Substitutions in a nanobody against a bacterial nucleotidyltransferase domain

An aspartate on one of the target's strands stands out at this site, because residues from two of the binder's loops converge on it. The target is a bacterial polymerase beta nucleotidyltransferase domain-containing protein, and the binder is a nanobody. Every structure here is predicted, and every effect on binding is computed from those models rather than measured.

Target sequence: MISVSEGQLKIILDIIREFVPHCEVRAFGSRYKWTAKVYSDLDLSIEGEDKLDWTLMENIQEAFQESDLPFRVDILDWNAISPEFKKVIEQGYEVIYTA

Starting nanobody: EVQLLESGGGEVQPGGSLRLSCAASGFPISRMLMSWYRQAPGKQREWVSTILSRGSTYYAESVKGRFTISRDNAKNTLYLQMSSLRAEDTAVYYCAAENRFNGPGYDDDSEGEEYWGQGTLVTVKP

The predicted pose of the binder on its target:
């Protein structure tokens, strides 16, 4: 379980379900490891069948920015990052949503 | 036109420090996943560090605790502060922008594209 409250998790999952209900979403970084401070970012990797459209990604980012979450959410498209960074994520993550 | 221009390389003694800069033009670095890579003579290119668009940082195990990635969005410049340098850090260092999406001010075909600088040489004397 990632380092967020139940209410915060609901906000996160509601946004994911609205925009990318067919994707797998992984949380990684400090909130996965429970080393986060209150204001630490939440880092999410979103994996669809193919690269996600940039308009979709921008809309997801805007939804997180307009939410009541007290921290920033950084999203990235699994299919648009280097193999080397994929290895970093693979070393420690939690799947928070799957279709 | 997208350009990434690295600078700040040079010769340094073991244990020394250097700060690399990567000046970006043609896109705001704040909207990209920005990375440093390095390639030693005769070796494959290796990932060093990444800063995500919102500021989260990640490091290769070999540099963790010695290198710090940062950026200045007003100057559109990525940095790598290197300290406690070792002979094994000798390499050409490359700045890269990895597009998690293309947006206004980018080439409209740049969705998912990678952009690379020409590199700056760091030599740690034996």
């Amino acid at each position: 379980m990632i380092s967020v409250s139940e209410g915060q998790l609901k906000i996160i999952l509601d946004i994911i379900r609205e925009f990318v209900p067919h994707c797998e979403v992984r949380a990684f970084g400090s909130r996965y490891k429970w080393t986060a401070k209150v204001y630490s970012d939440l880092d999410l990797s979103i994996e669809g069948e193919d690269k996600l459209d940039w308009t979709l990604m921008e809309n997801i980012q805007e939804a997180f920015q307009e939410s009541d979450l007290p921290f920033r959410v950084d999203i990235l498209d699994w299919n648009a990052i280097s193999p080397e960074f994929k290895k970093v994520i693979e070393q420690g993550y939690e799947v928070i949503y799957t279709a | 036109e997208v350009q990434l221009l690295e600078s700040g390389g040079g010769e340094v003694q073991p244990g020394g420090s250097l700060r690399l800069s990567c000046a970006a033009s043609g896109f705001p670095i704040s909207r990209m996943l920005m990375s440093w890579y390095r390639q030693a003579p005769g070796k494959q290119r290796e990932w060093v560090s990444t800063i995500l668009s919102r500021g989260s940082t990640y490091y290769a195990e070999s540099v963790k605790g010695r290198f710090t990635i940062s950026r200045d969005n007003a100057k559109n410049t990525l940095y790598l502060q290197m300290s406690s340098l070792r002979a094994e850090d000798t390499a050409v260092y490359y700045c890269a922008a990895e597009n998690r999406f293309n947006g206004p001010g980018y080439d409209d075909d740049s969705e998912g594209e990678e952009y690379w600088g020409q590199g700056t040489l760091v030599t740690v004397k034996p």

Numbering runs sequentially along each chain, not by an antibody scheme. The aspartate is the target's Asp74, met by the nanobody's CDR2 and CDR3 loops. CDR2 also covers the target's Phe28, Asp43 and Phe85, while CDR3 reaches its Trp54, Met57 and Ser82. Each step substitutes nanobody residues in the current lead, initially the starting design, and is judged against that lead.

The first step changes serine 53 to arginine, glutamate 98 to alanine and glutamate 114 to aspartate. Ser53 hydrogen-bonds to the target's Asp74, and Glu98 to its Ser82, which Glu114 only grazes. Predicted affinity falls, and the starting design stays. The variant has no reliable pose, so lost bonds to Ser82 are only a possible cause.

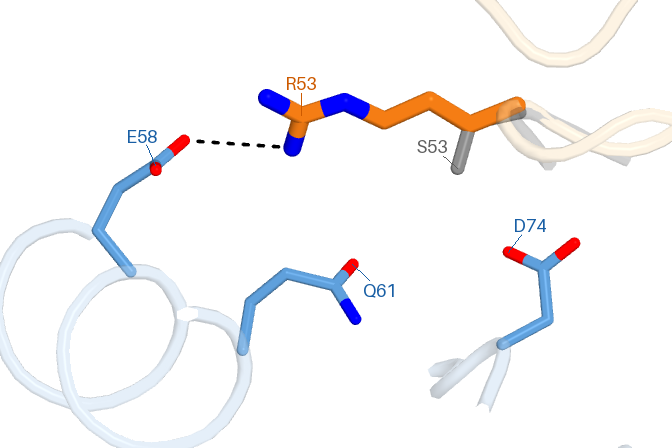
Serine 53 to arginine, with the old side chain gray, the new one orange, and the target's Glu58, Gln61 and Asp74 blue. In every panel, a dashed line is a polar contact in that particular model; a bond that most other predictions lack is treated as absent in the text.

Next come asparagine 102 to lysine and glutamate 113 to isoleucine, both in CDR3. Asn102 brushes the target's Trp54, and Glu113 has no lasting contact. Predicted binding is much stronger, and the pair is carried forward. Lys102 lies against the target's Lys51 and Ala80, and Ile113 skims its Ser82, although the binder's Ser56 loses a bond to target Asp41. Added packing or reduced negative charge near an acidic site may help, but neither substitution can be credited alone.

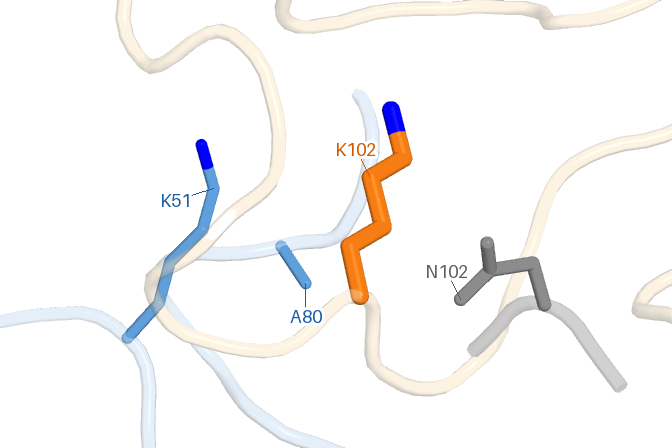
Asparagine 102 to lysine beside the target's Lys51 and Ala80, with the old binder laid onto the new pose.

The following step changes phenylalanine 101 to methionine, aspartate 107 to lysine and glycine 112 to valine. Phe101 rests on the target's Trp54, Met57 and Glu58, Gly112 grazes its Ser82 and Pro83, and Asp107 has no steady partner. The set is predicted to impair binding severely and is dropped. No dependable pose emerges, perhaps partly because flexible methionine replaces a flat ring against the target helix.

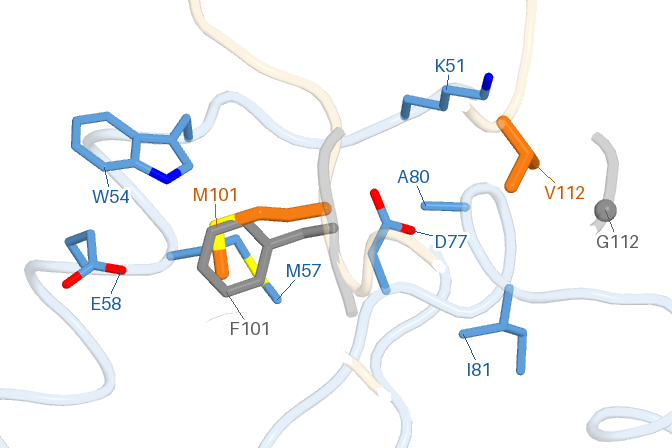
Phenylalanine 101 to methionine and glycine 112 to valine, with the target's Trp54, Met57, Glu58 and Ala80.

Arginine 54 to asparagine is then paired with glycine 112 to histidine. In CDR2, Arg54 lies along the target's Asp41, Asp74 and like-charged Arg72, while Gly112 sits at the edge of the interface. Predicted affinity falls steeply. The pose shifts: Asn54 bonds to the target's Asp43 and Leu42 backbone, while the binder's Tyr37, Thr50 and Leu52 lose their packing on target Glu84, Phe85 and Phe28, respectively. The new hydrogen bonds apparently do not repay that loss.

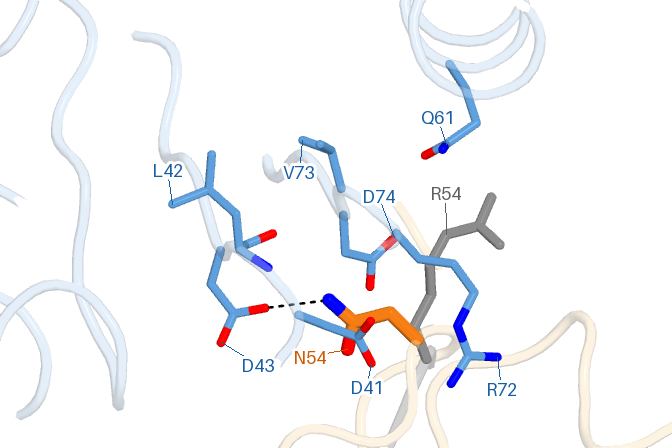
Arginine 54 to asparagine among the target's Asp41, Leu42, Asp43, Arg72 and Asp74.

The same lead takes tyrosine 58 to arginine and aspartate 108 to alanine. Tyr58 covers the target's Phe28, Gly29, Phe85 and Val88 and hydrogen-bonds to its Asp43, whereas Asp108 just reaches its Lys51. Predicted binding is far weaker, and the variant cannot be placed with confidence. Arginine could pair with an aspartate, but it probably substitutes poorly for a ring on this hydrophobic patch.

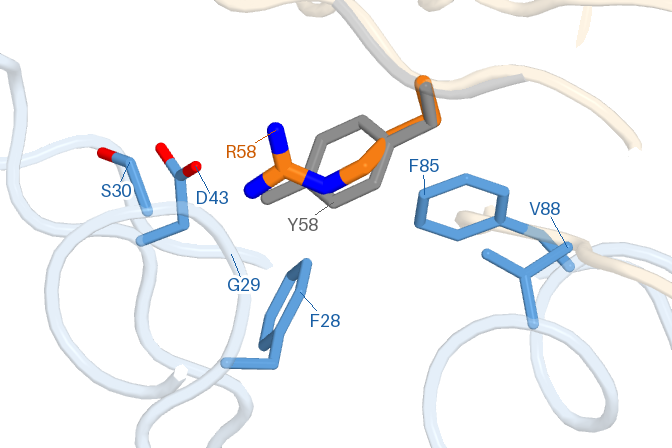
Tyrosine 58 to arginine, overlaid on the earlier pose, with the target's Phe28, Asp43, Phe85 and Val88.

Three CDR2 neighbours now change together: leucine 52 to aspartate, serine 53 to lysine and arginine 54 to aspartate. All three touch the target's Asp74, and Leu52 also meets its Phe28, Asp43 and Phe85. This is predicted to diminish binding greatly. No clear pose results, plausibly because the new carboxylates face an acidic surface and a hydrophobic contact is removed.

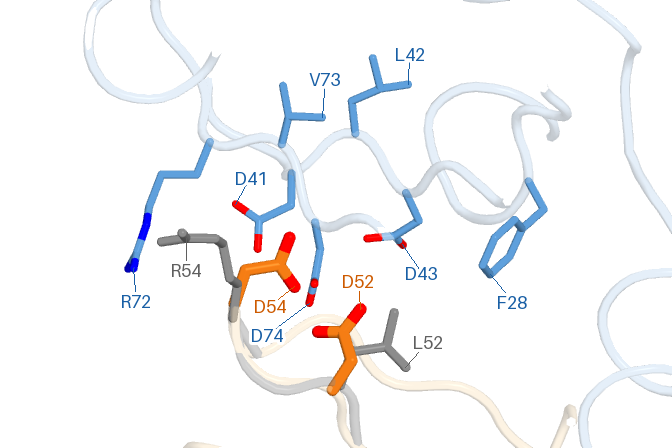
Leucine 52 to aspartate and arginine 54 to aspartate, overlaid on the earlier pose near the target's Phe28, Asp43 and Asp74.

Another step combines arginine 54 to glutamate with proline 104 to glycine. Arg54 contacts the target's Asp41, Arg72 and Asp74, and Pro104 lightly touches its Trp54. Predicted affinity falls sharply, leaving the current lead in place. The complex is too uncertain to read, but repulsion from the two aspartates may outweigh any attraction to Arg72, and glycine may loosen CDR3.

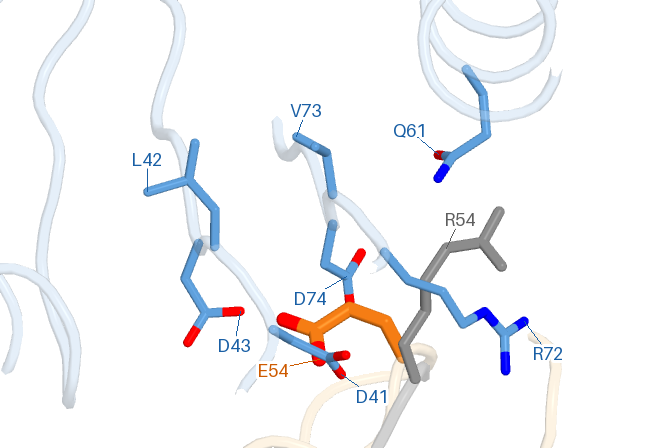
Arginine 54 to glutamate, overlaid on the earlier pose beside the target's Asp41, Arg72 and Asp74.

In CDR3, arginine 100 to proline comes with phenylalanine 101 to tryptophan. Arg100 forms a salt bridge with the target's Asp74 and bonds to its Gln61 and the backbones of its Ile75 and Asp77. Phe101 sits on the target's Trp54, Met57 and Glu58. The pair is predicted to improve binding and joins the current lead. Pro100 keeps only the backbone bond to Asp77, while Trp101 extends the ring's contacts to Gln61 and Ile75. The binder's Arg54 gains a bond to target Gln65, and its Ser53 loses a backbone bond to Asp74. A broader ring and a stiffer loop may together outweigh the lost polar contacts.

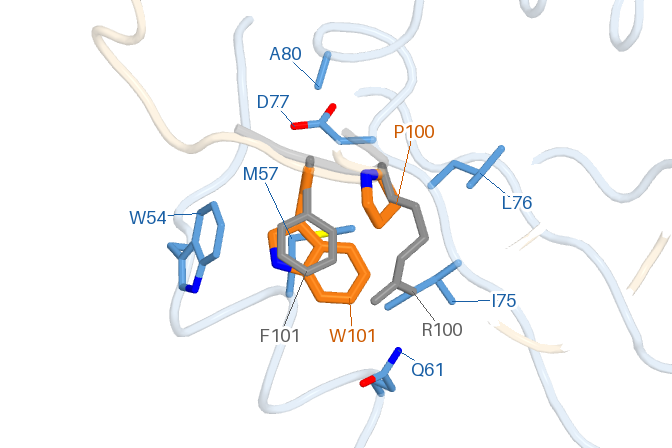
Arginine 100 to proline and phenylalanine 101 to tryptophan, with the target's Trp54, Met57, Gln61, Ile75 and Asp77.

Leucine 52 to phenylalanine and glycine 112 to lysine follow. Leu52 nestles among the target's Phe28, Asp43, Asp74 and Phe85, and Gly112 skims its Ala80 to Ser82. Predicted binding is much weaker. Phe52 keeps those partners and adds target Leu76, but the binder's Leu33 loses Leu76 and its Arg54 loses the Gln65 bond. Crowding is possible, though these modest changes do not explain so large a drop.

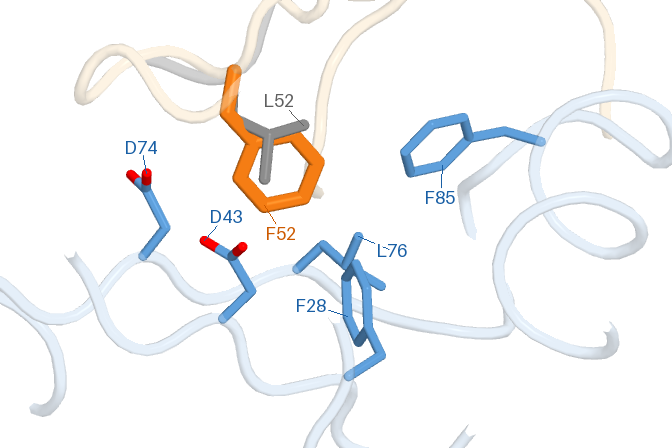
Leucine 52 to phenylalanine among the target's Phe28, Asp43, Asp74, Leu76 and Phe85.

The next substitutions are proline 100 to tyrosine and proline 104 to tryptophan. Pro100 holds its backbone bond to the target's Asp77, and Pro104 now rests on the target's Leu52 and Asp53. Predicted affinity falls a long way. Tyr100 keeps the bond and adds packing on target Ile75 and Leu76, but Trp104 finds no stable contact and the binder's Lys102 loses its packing on target Ala80. The prolines may be helping to shape the loop.

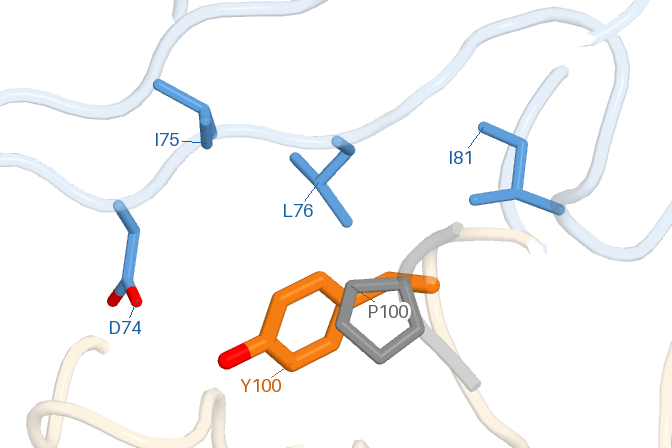
Proline 100 to tyrosine beside the target's Asp74, Ile75, Leu76 and Ile81.

A step across both loops changes leucine 52 to asparagine, arginine 54 to tyrosine and lysine 102 to tyrosine. Leu52 touches the target's Phe28 and Phe85, Arg54 its Gln65, Arg72 and Asp74, and Lys102 its Lys51 and Ala80. The combination is predicted to impair binding heavily. Without a trustworthy pose the cause is unclear, although polar asparagine seems a poor partner for two phenylalanines.

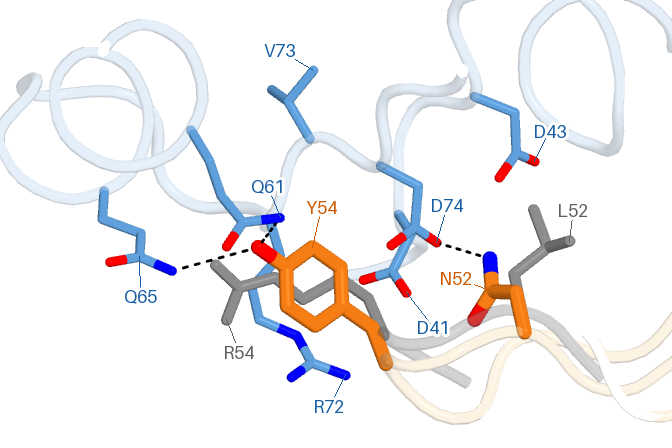
Leucine 52 to asparagine and arginine 54 to tyrosine, with the target's Asp43, Gln65, Arg72 and Asp74.

Serine 56 to methionine is tried with glutamate 98 to threonine. Ser56 hydrogen-bonds to the target's Asp43, and Glu98 to both the side chain and backbone of its Ser82. Predicted binding is far weaker, with no settled pose. Methionine lacks serine's hydroxyl and threonine has less reach than glutamate, so both polar anchors may be lost.

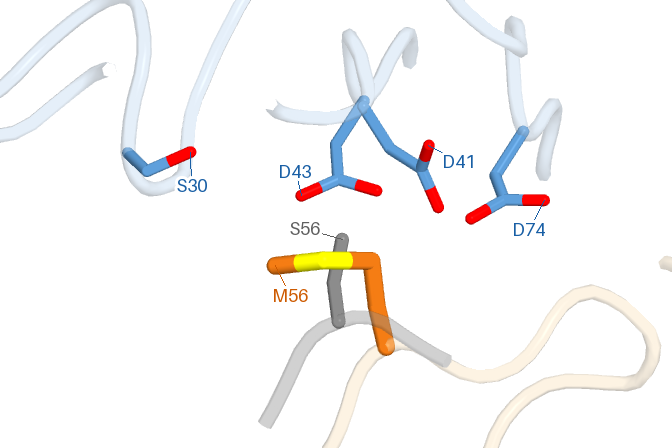
Serine 56 to methionine near the target's Ser30, Asp41, Asp43 and Asp74.

Then come serine 53 to arginine, arginine 54 to phenylalanine and asparagine 99 to aspartate. Ser53 bonds to the target's Asp74, Arg54 bonds to its Gln65 while lying close to its Arg72, and Asn99 grazes its Trp54, Ala80 and Ile81. Predicted affinity rises, and all three are kept. Arg53 forms a salt bridge with Asp74 and a hydrogen bond to target Gln61. Phe54 lies along the target's Arg72, Val73 and Asp74 with backbone hydrogen bonds, while Asp99 stays peripheral. Relief of the repulsion with Arg72 may contribute. Arg53 also appeared in the first step, so that loss may reflect its companions or its setting.

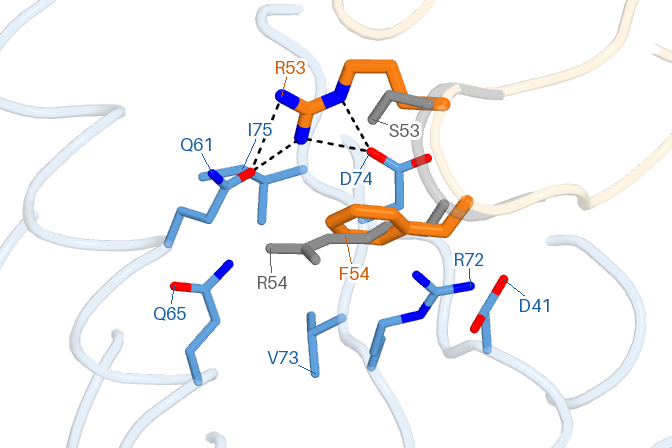
Serine 53 to arginine and arginine 54 to phenylalanine, with the target's Gln61, Arg72, Val73 and Asp74.

This lead receives leucine 52 to isoleucine and arginine 53 to aspartate. Leu52 contacts the target's Phe28, Asp43 and Phe85, and Arg53 its Gln61 and Asp74. The pair is predicted to diminish binding sharply, and the pose becomes uncertain. Aspartate would probably repel Asp74, and isoleucine's different branching may also fit badly.

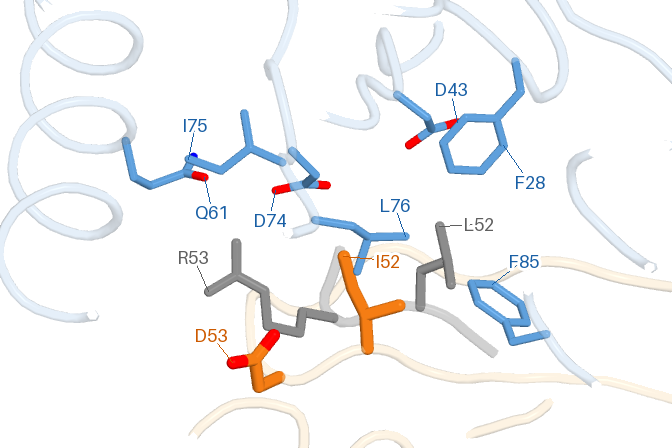
Leucine 52 to isoleucine and arginine 53 to aspartate, with the target's Phe28, Gln61, Asp74 and Phe85.

Arginine 53 to threonine is combined with lysine 102 to glycine. Arg53 pairs with the target's Asp74, and Lys102 leans on its Lys51 and Ala80. Predicted binding is essentially unchanged, and the current lead stays. Thr53 retains only a backbone bond to Asp74, Gly102 makes faint contact, and the binder's Leu33 and Pro104 lose some packing. The contacts do not explain this tolerance, which suggests that neither long side chain is essential here.

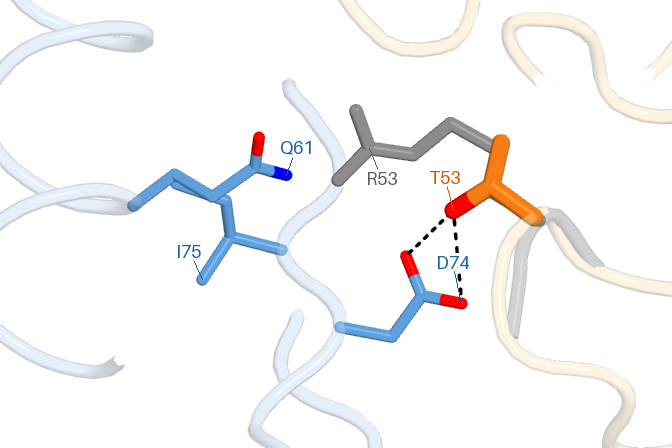
Arginine 53 to threonine beside the target's Gln61, Ile75 and Asp74.

Phenylalanine 54 to aspartate is paired with glutamate 98 to tyrosine. Phe54 covers the target's Arg72 to Asp74, and Glu98 holds its Ser82. Predicted affinity falls greatly, and no convincing pose is found. A carboxylate near Asp74 and disrupted bonds to Ser82 are both plausible causes.

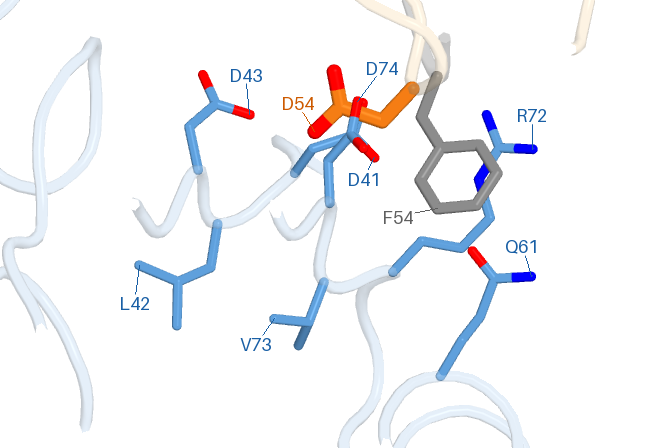
Phenylalanine 54 to aspartate, overlaid on the earlier pose near the target's Asp41, Arg72, Val73 and Asp74.

The best design overall carries Arg53, Phe54, Asp99, Pro100, Trp101, Lys102 and Ile113. Its modelled interface is confident, and its predicted binding is much stronger than that of the starting nanobody.

Final nanobody: EVQLLESGGGEVQPGGSLRLSCAASGFPISRMLMSWYRQAPGKQREWVSTILRFGSTYYAESVKGRFTISRDNAKNTLYLQMSSLRAEDTAVYYCAAEDPWKGPGYDDDSEGIEYWGQGTLVTVKP

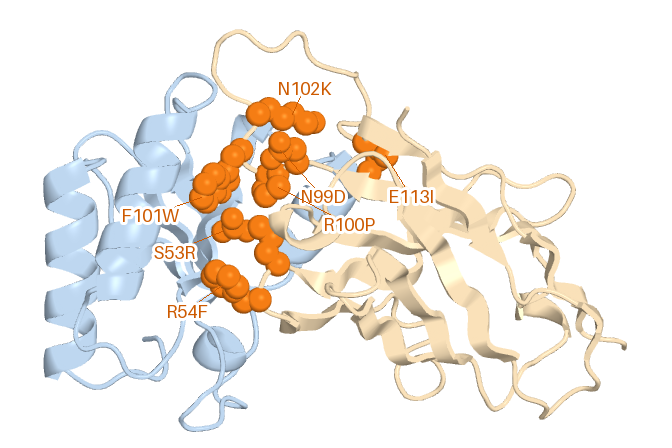
The whole final complex, with the target pale blue, the binder pale orange and the side chains that differ from the start as orange spheres.

The predictions favor a binder that covers this target's hydrophobic patches while satisfying the polar groups beside them, though every step changes several residues and single-position preferences remain inferences. On the binder, Leu52 and Tyr58 suit the target's Phe28 and Phe85, and a large aromatic at 101, next to Pro100, suits the helix bearing its Trp54 and Met57. A small hydroxyl at binder position 56 serves target Asp43, and glutamate at 98 serves target Ser82. Along the target's Arg72 to Asp74, the models favor backbone hydrogen bonds, with phenylalanine at binder position 54 and arginine or threonine at 53. They disfavor variants with acidic residues at binder positions 52 to 54, replacements for Leu52, Tyr58, Glu98 or Pro104, or a larger residue in place of Gly112.